# Mutating a nanobody against a DUF465 protein

The nanobody covered a largely helical surface of a DUF465 domain-containing protein from Alphaproteobacteria. Acidic side chains lined one stretch of this surface and basic ones another, with leucines and alanines among them.

Target sequence: MNARSDISMKTDEVLRVELEVFRREHADLDAAISALQERSAADQLTLQRLKKQKLLLKDKIAQIEDRLTPDIIA

Starting nanobody: QVQLQESGGGLVQAGGSLRLSCAGSGRTSSIFLYAWFRQAPGKEREFVSSIELDTGSIVYRDSVKGRFTIARDNAANAVYLQMNSLKPEDTAVYYCAALLENVGYFYWGQGTQVTVSS

All structures and binding effects described here were computed, not measured. Residues are numbered sequentially along each chain, without an antibody numbering scheme. Each mutant was built from, and compared with, the best design so far, called the incumbent.

## F32L

Leucine replaced the binder's Phe32, which lay in CDR1 against the target's Arg49 and Gln53. In the prediction, this seemed to hurt binding badly. No reliable placement on the target emerged. A flat ring may support those long polar side chains better than leucine can.

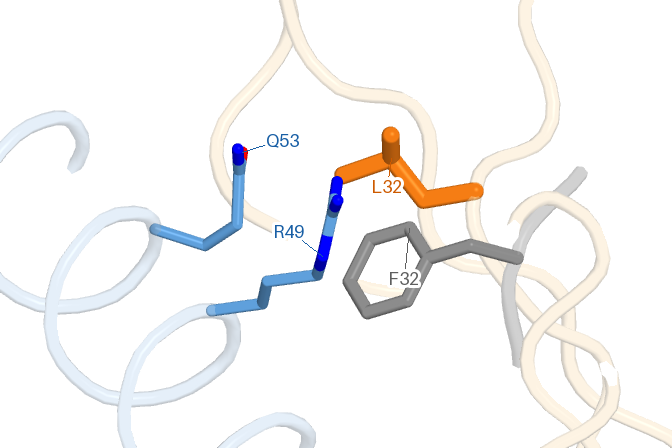
F32L beside target Arg49 and Gln53, with the old side chain in gray, the new one in orange and target residues in blue. These views use one predicted model apiece and draw its polar contacts as dashes; the text counts only contacts that most of the models share.

## E101W

Glu101 in CDR3, which formed a salt bridge with target Arg49, became tryptophan. With the incumbent as the baseline, the mutation lowered predicted affinity. The mutant's contacts were uncertain, but losing the charge pair was a plausible cause.

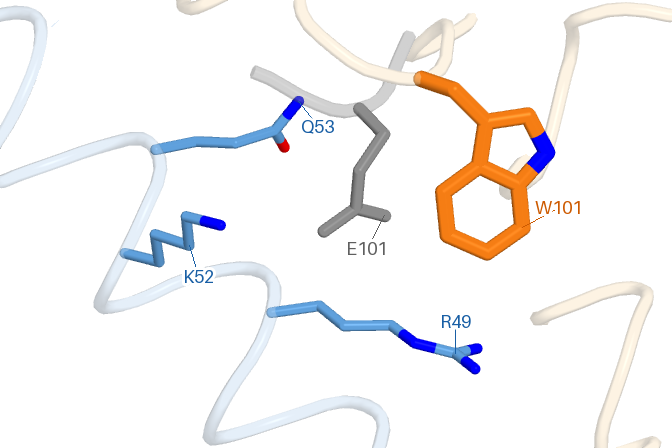
E101W with target Arg49, Lys52 and Gln53.

## L99D

Leu99 in CDR3 rested against target Leu29 and was changed to aspartate. According to the prediction, this mutant bound far worse than the incumbent. It could not be positioned with confidence. Burying a charge beside a leucine probably cost too much lost hydration.

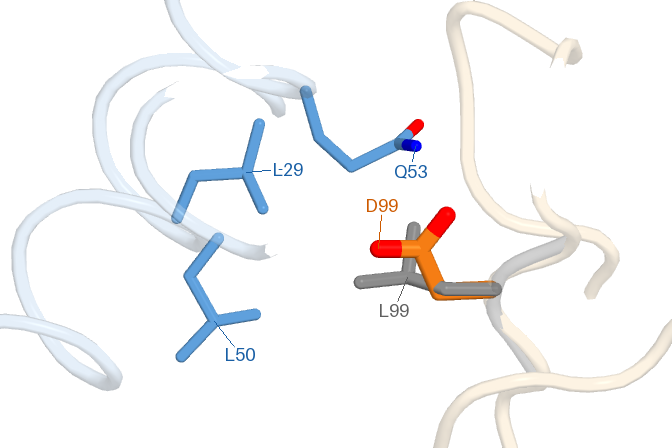
L99D laid onto the earlier design's pose, with target Leu29, Leu50 and Gln53.

## Y105F

This mutation removed the hydroxyl from CDR3's Tyr105, which touched target Phe22 and Lys60. The mutant was predicted to bind more strongly and became the incumbent. Phe105 kept both contacts and added target Arg4, while binder Phe106 gained packing against target Glu25. The ring apparently did the useful work and may have settled better without its hydroxyl.

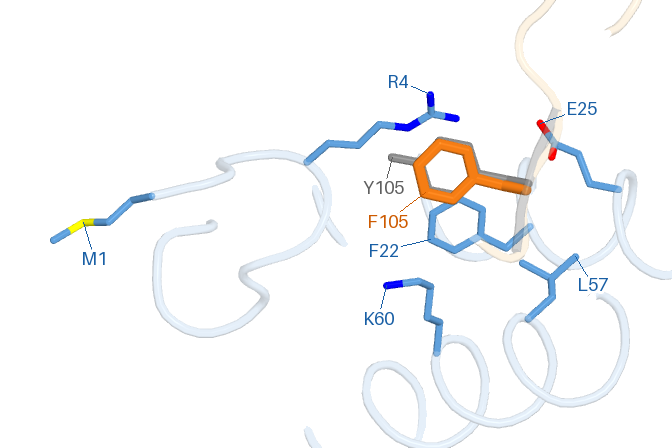
Y105F among target residues including Arg4, Phe22 and Lys60.

## V103G

Val103 in CDR3, which only grazed target Gln53, Leu56 and Lys60, became glycine. The change seemed to do severe harm to modelled binding. No dependable complex resulted, and such light contacts did not explain the loss. Glycine may have left the loop too flexible.

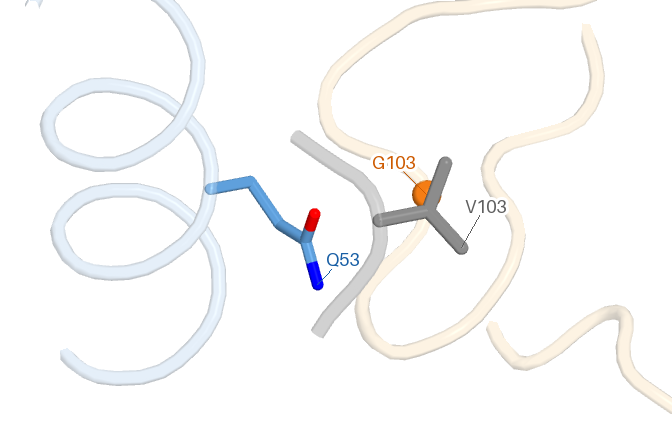
V103G beside target Gln53.

## D54Y

Tyrosine replaced Asp54 in CDR2, another salt-bridge partner of target Arg49. Relative to the incumbent, computed affinity fell sharply. The binding geometry was unresolved, but a bulky neutral ring presumably could not stand in for the small carboxylate.

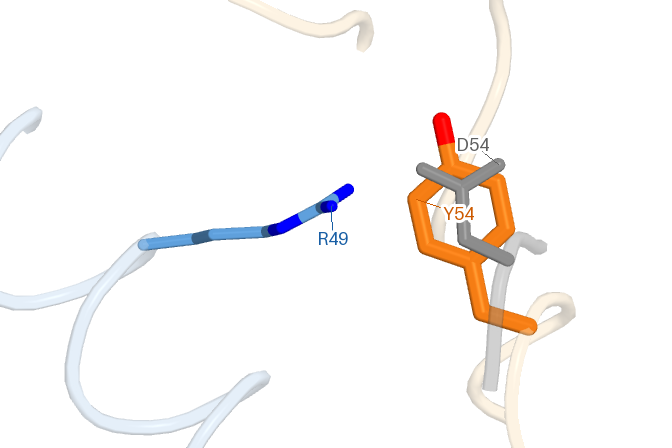
D54Y beside target Arg49.

## E101Q and F106I

In CDR3, Glu101, paired with target Arg49, became glutamine, and Phe106 became isoleucine. Phe106 had touched target Glu25, Asp28 and Leu29, with its backbone hydrogen-bonded to Glu25. The prediction had this mutant binding worse than the incumbent.

Gln101 merely brushed target Arg49 and Gln53, and Ile106 kept only the packing against Glu25 and Leu29. Binder Thr55 lost contacts with target Leu45 and Thr46, and binder Lys65 approached the like-charged target Arg39. Either mutation could have been responsible.

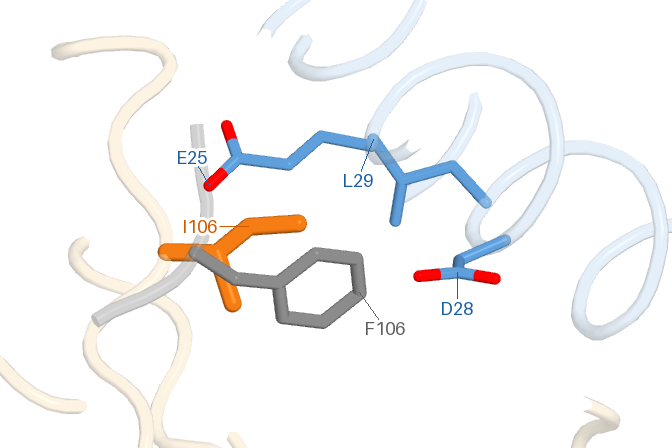
F106I with target Glu25, Asp28 and Leu29.

## G104V

Gly104 in CDR3, whose backbone hydrogen-bonded to target Gln53, became valine. The mutant was expected to bind much less strongly than the incumbent. It had no trustworthy pose. The position may need glycine's small size or its unusual backbone angles.

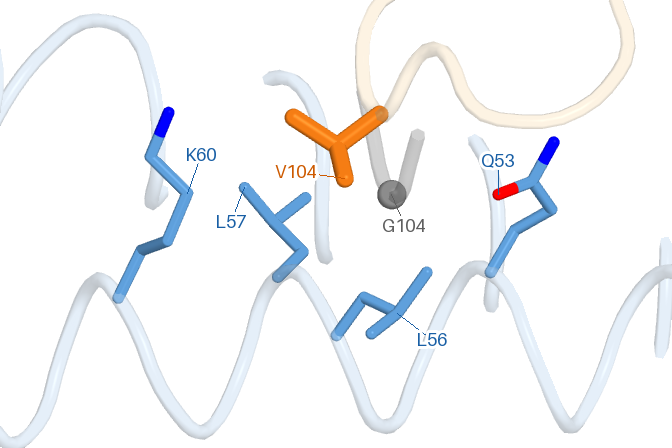
G104V with target Gln53, Leu56, Leu57 and Lys60.

## F106Y

A hydroxyl was added to binder Phe106, which sat against target Glu25, Asp28 and Leu29. This appeared to damage predicted binding heavily. The new contacts could not be established, though the hydroxyl may have been crowded or buried without a partner.

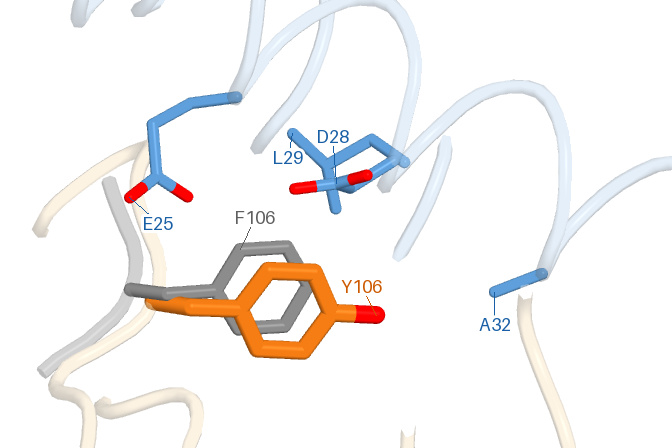
F106Y with target Glu25, Asp28, Leu29 and Ala32.

## L33I

Leu33 in CDR1, in contact with target Leu50, was exchanged for its isomer isoleucine. Against the incumbent, this greatly lowered modelled affinity. No convincing arrangement was found. Since size was unchanged, branching next to the backbone was a possible cause.

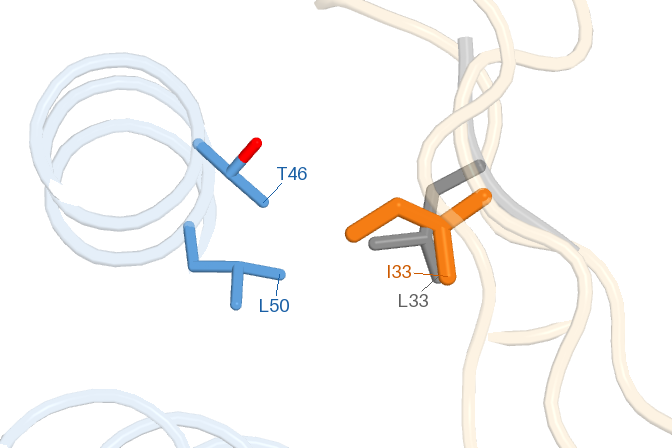
L33I with target Thr46 and Leu50.

## N102S and G104W

In CDR3, serine replaced Asn102, which hydrogen-bonded to target Lys52, and tryptophan replaced Gly104, whose backbone bonded to target Gln53. By the prediction, the mutant bound far worse than the incumbent. Its placement was uncertain. The result fitted a need for glycine at position 104, although the serine could also have contributed.

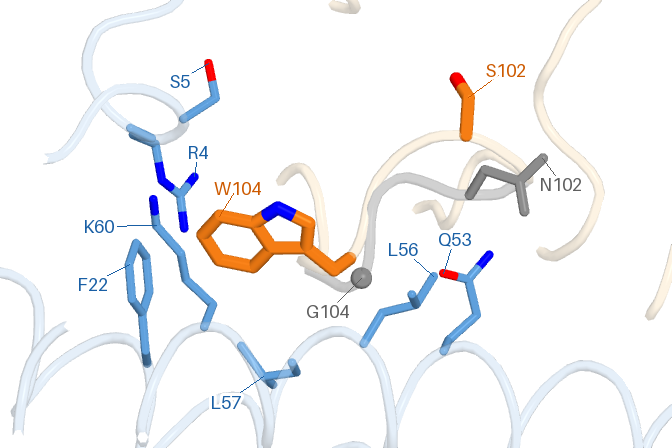
G104W and N102S, with target residues including Phe22, Gln53, Leu56, Leu57 and Lys60.

## E52D

Glu52 in CDR2 lay against target Thr46 and Arg49, forming a salt bridge with the latter, and was shortened to aspartate. The mutant was computed to bind more strongly than the incumbent and replaced it.

Asp52 kept the salt bridge and the Thr46 packing and added a hydrogen bond to Thr46, while binder Leu33 eased away from target Leu50. The shorter side chain probably placed the same charge where it could serve both partners.

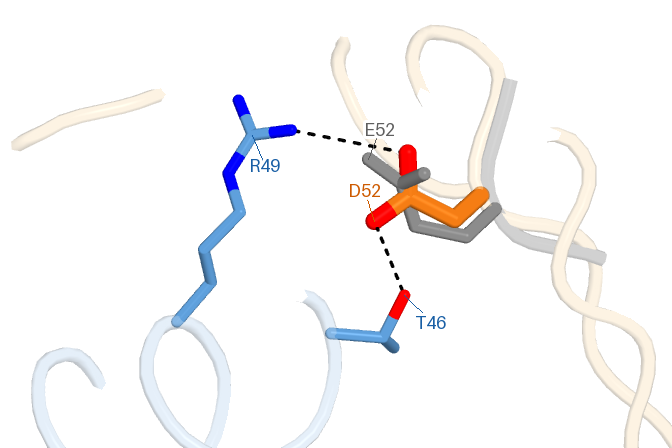
E52D with target Thr46 and Arg49.

## D54F and S57Q

In CDR2, Asp54, packed and charge-paired with target Arg49, became phenylalanine, and Ser57, hydrogen-bonded to target Asp43, became glutamine. Together they seemed to hurt computed binding severely. The complex was too uncertain to interpret. Losing the acid may have mattered, as with D54Y, but the two effects were not separated.

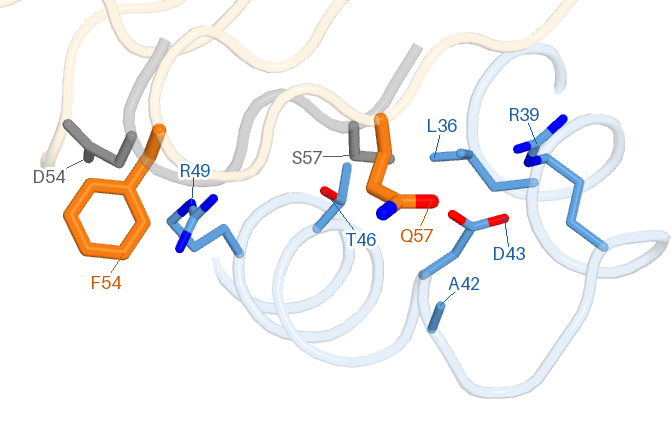
S57Q and D54F, with target residues including Asp43, Thr46 and Arg49.

## T55L

Leucine replaced CDR2's Thr55, which touched target Ala42 and Leu45 and hydrogen-bonded to Thr46. Predicted affinity dropped far below the incumbent's.

Leu55 packed against target Leu45 and Thr46 but could not make the side-chain hydrogen bond. Farther away, binder Leu100 lost its backbone bond to target Gln53, and binder Phe106 its packing against target Glu25. The larger side chain may have shifted the whole nanobody.

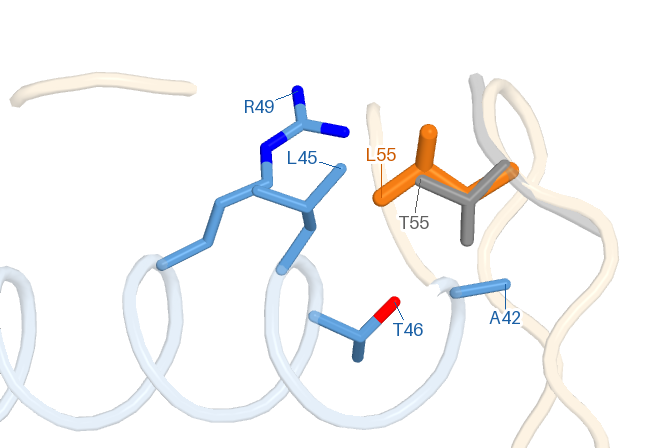
T55L with target Ala42, Leu45, Thr46 and Arg49.

## L99F and F106A

Binder Leu99, by now only skimming target Leu29, Leu50 and Gln53, became phenylalanine. Binder Phe106, against target Glu25, Asp28 and Leu29, became alanine. According to the prediction, the mutant bound much worse than the incumbent.

Phe99 packed against all three of its neighbours, and binder Phe32 and Leu33 gained contact with target Leu50. However, Ala106 scarcely reached target Glu25, and binder Asp52 lost its salt bridge to target Arg49. The added packing apparently could not offset such losses.

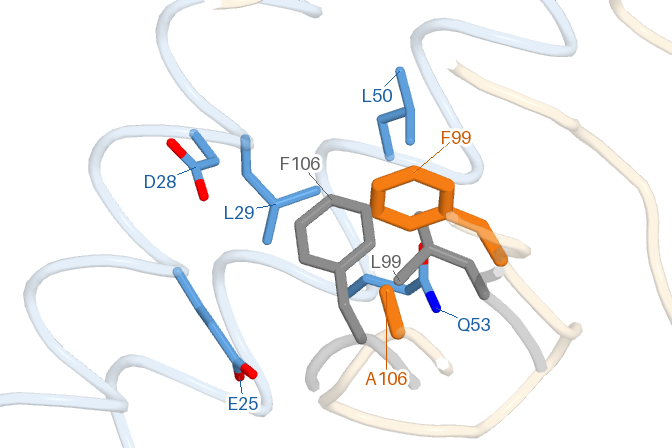
F106A and L99F with target Glu25, Asp28, Leu29, Leu50 and Gln53.

## S57T

Ser57 in CDR2, hydrogen-bonded to target Asp43, became threonine. The mutant was modelled as binding less strongly than the incumbent. Yet Thr57 kept that bond, added one to the backbone of target Ala42, and packed against Asp43 and Thr46. These contacts did not explain the decline, a reminder that extra contacts need not improve a design.

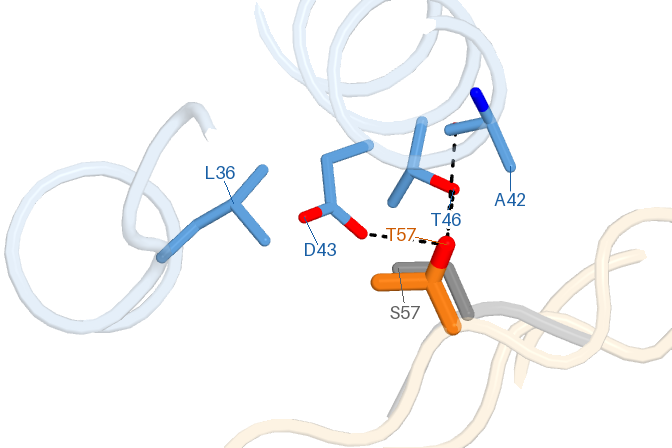
S57T with target Leu36, Ala42, Asp43 and Thr46.

## L33Y and L100E

CDR1's Leu33, in light contact with target Thr46 and Leu50, became tyrosine. CDR3's Leu100, bonded through its backbone to target Gln53, became glutamate. The pair seemed to help predicted binding, and both were kept.

Tyr33 packed against Thr46 and Leu50, and Glu100 retained the backbone bond, although binder Phe106 lost its packing against target Asp28. Tyrosine may have filled a gap without isoleucine's early branching, and glutamate may have suited the target's basic stretch. Neither was tested alone.

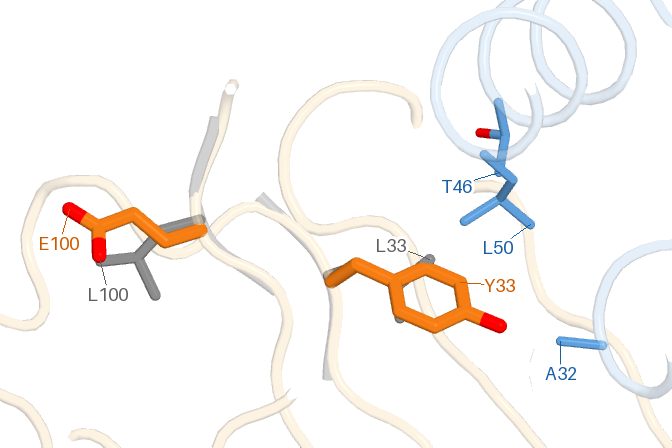
L33Y and L100E with target Ala32, Thr46 and Leu50.

## The resulting nanobody

The best design carried L33Y, E52D, L100E and Y105F. It was predicted to bind far better than the starting nanobody, with a confidently modelled interface.

Final sequence: QVQLQESGGGLVQAGGSLRLSCAGSGRTSSIFYYAWFRQAPGKEREFVSSIDLDTGSIVYRDSVKGRFTIARDNAANAVYLQMNSLKPEDTAVYYCAALEENVGFFYWGQGTQVTVSS

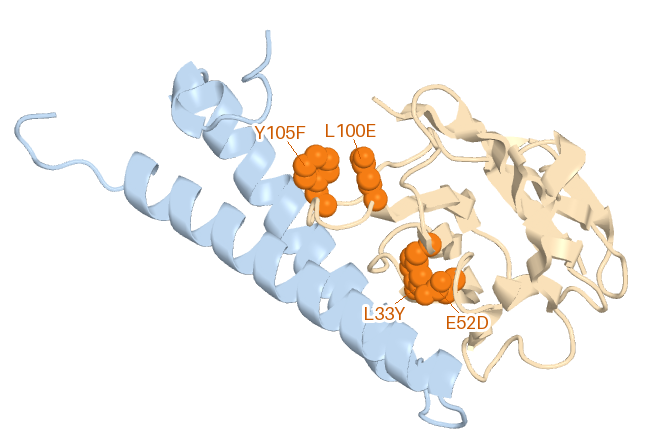
The whole final complex, with the target in pale blue, the binder in pale orange and side chains that differ from the start as orange spheres.

## What this target wants from a binder

The predictions favored acidic side chains around target Arg49, supplied by binder Asp52, Asp54 and Glu101, with aspartate preferred to glutamate at position 52. Nearby, they favored the binder's small hydroxyl residues Thr55 and Ser57, bonded to target Thr46 and Asp43.

They also favored aromatic packing: binder Phe32 against target Arg49 and Gln53, Phe105 against target Phe22 and Lys60, and Phe106 against target Glu25 and Leu29. Phenylalanine beat tyrosine at positions 105 and 106, whereas binder Tyr33 was favored in combination with Glu100. The framework's Phe37, Arg45, Phe47 and Trp108 covered the target from Glu25 to Ala35 but were never varied.

On the binder, the predictions argued against removing the acids facing target Arg49, or placing aspartate at 99, isoleucine at 33 or leucine at 55. They also favored keeping Val103 and Gly104, which probably shaped CDR3 so that its backbone could hydrogen-bond to the target.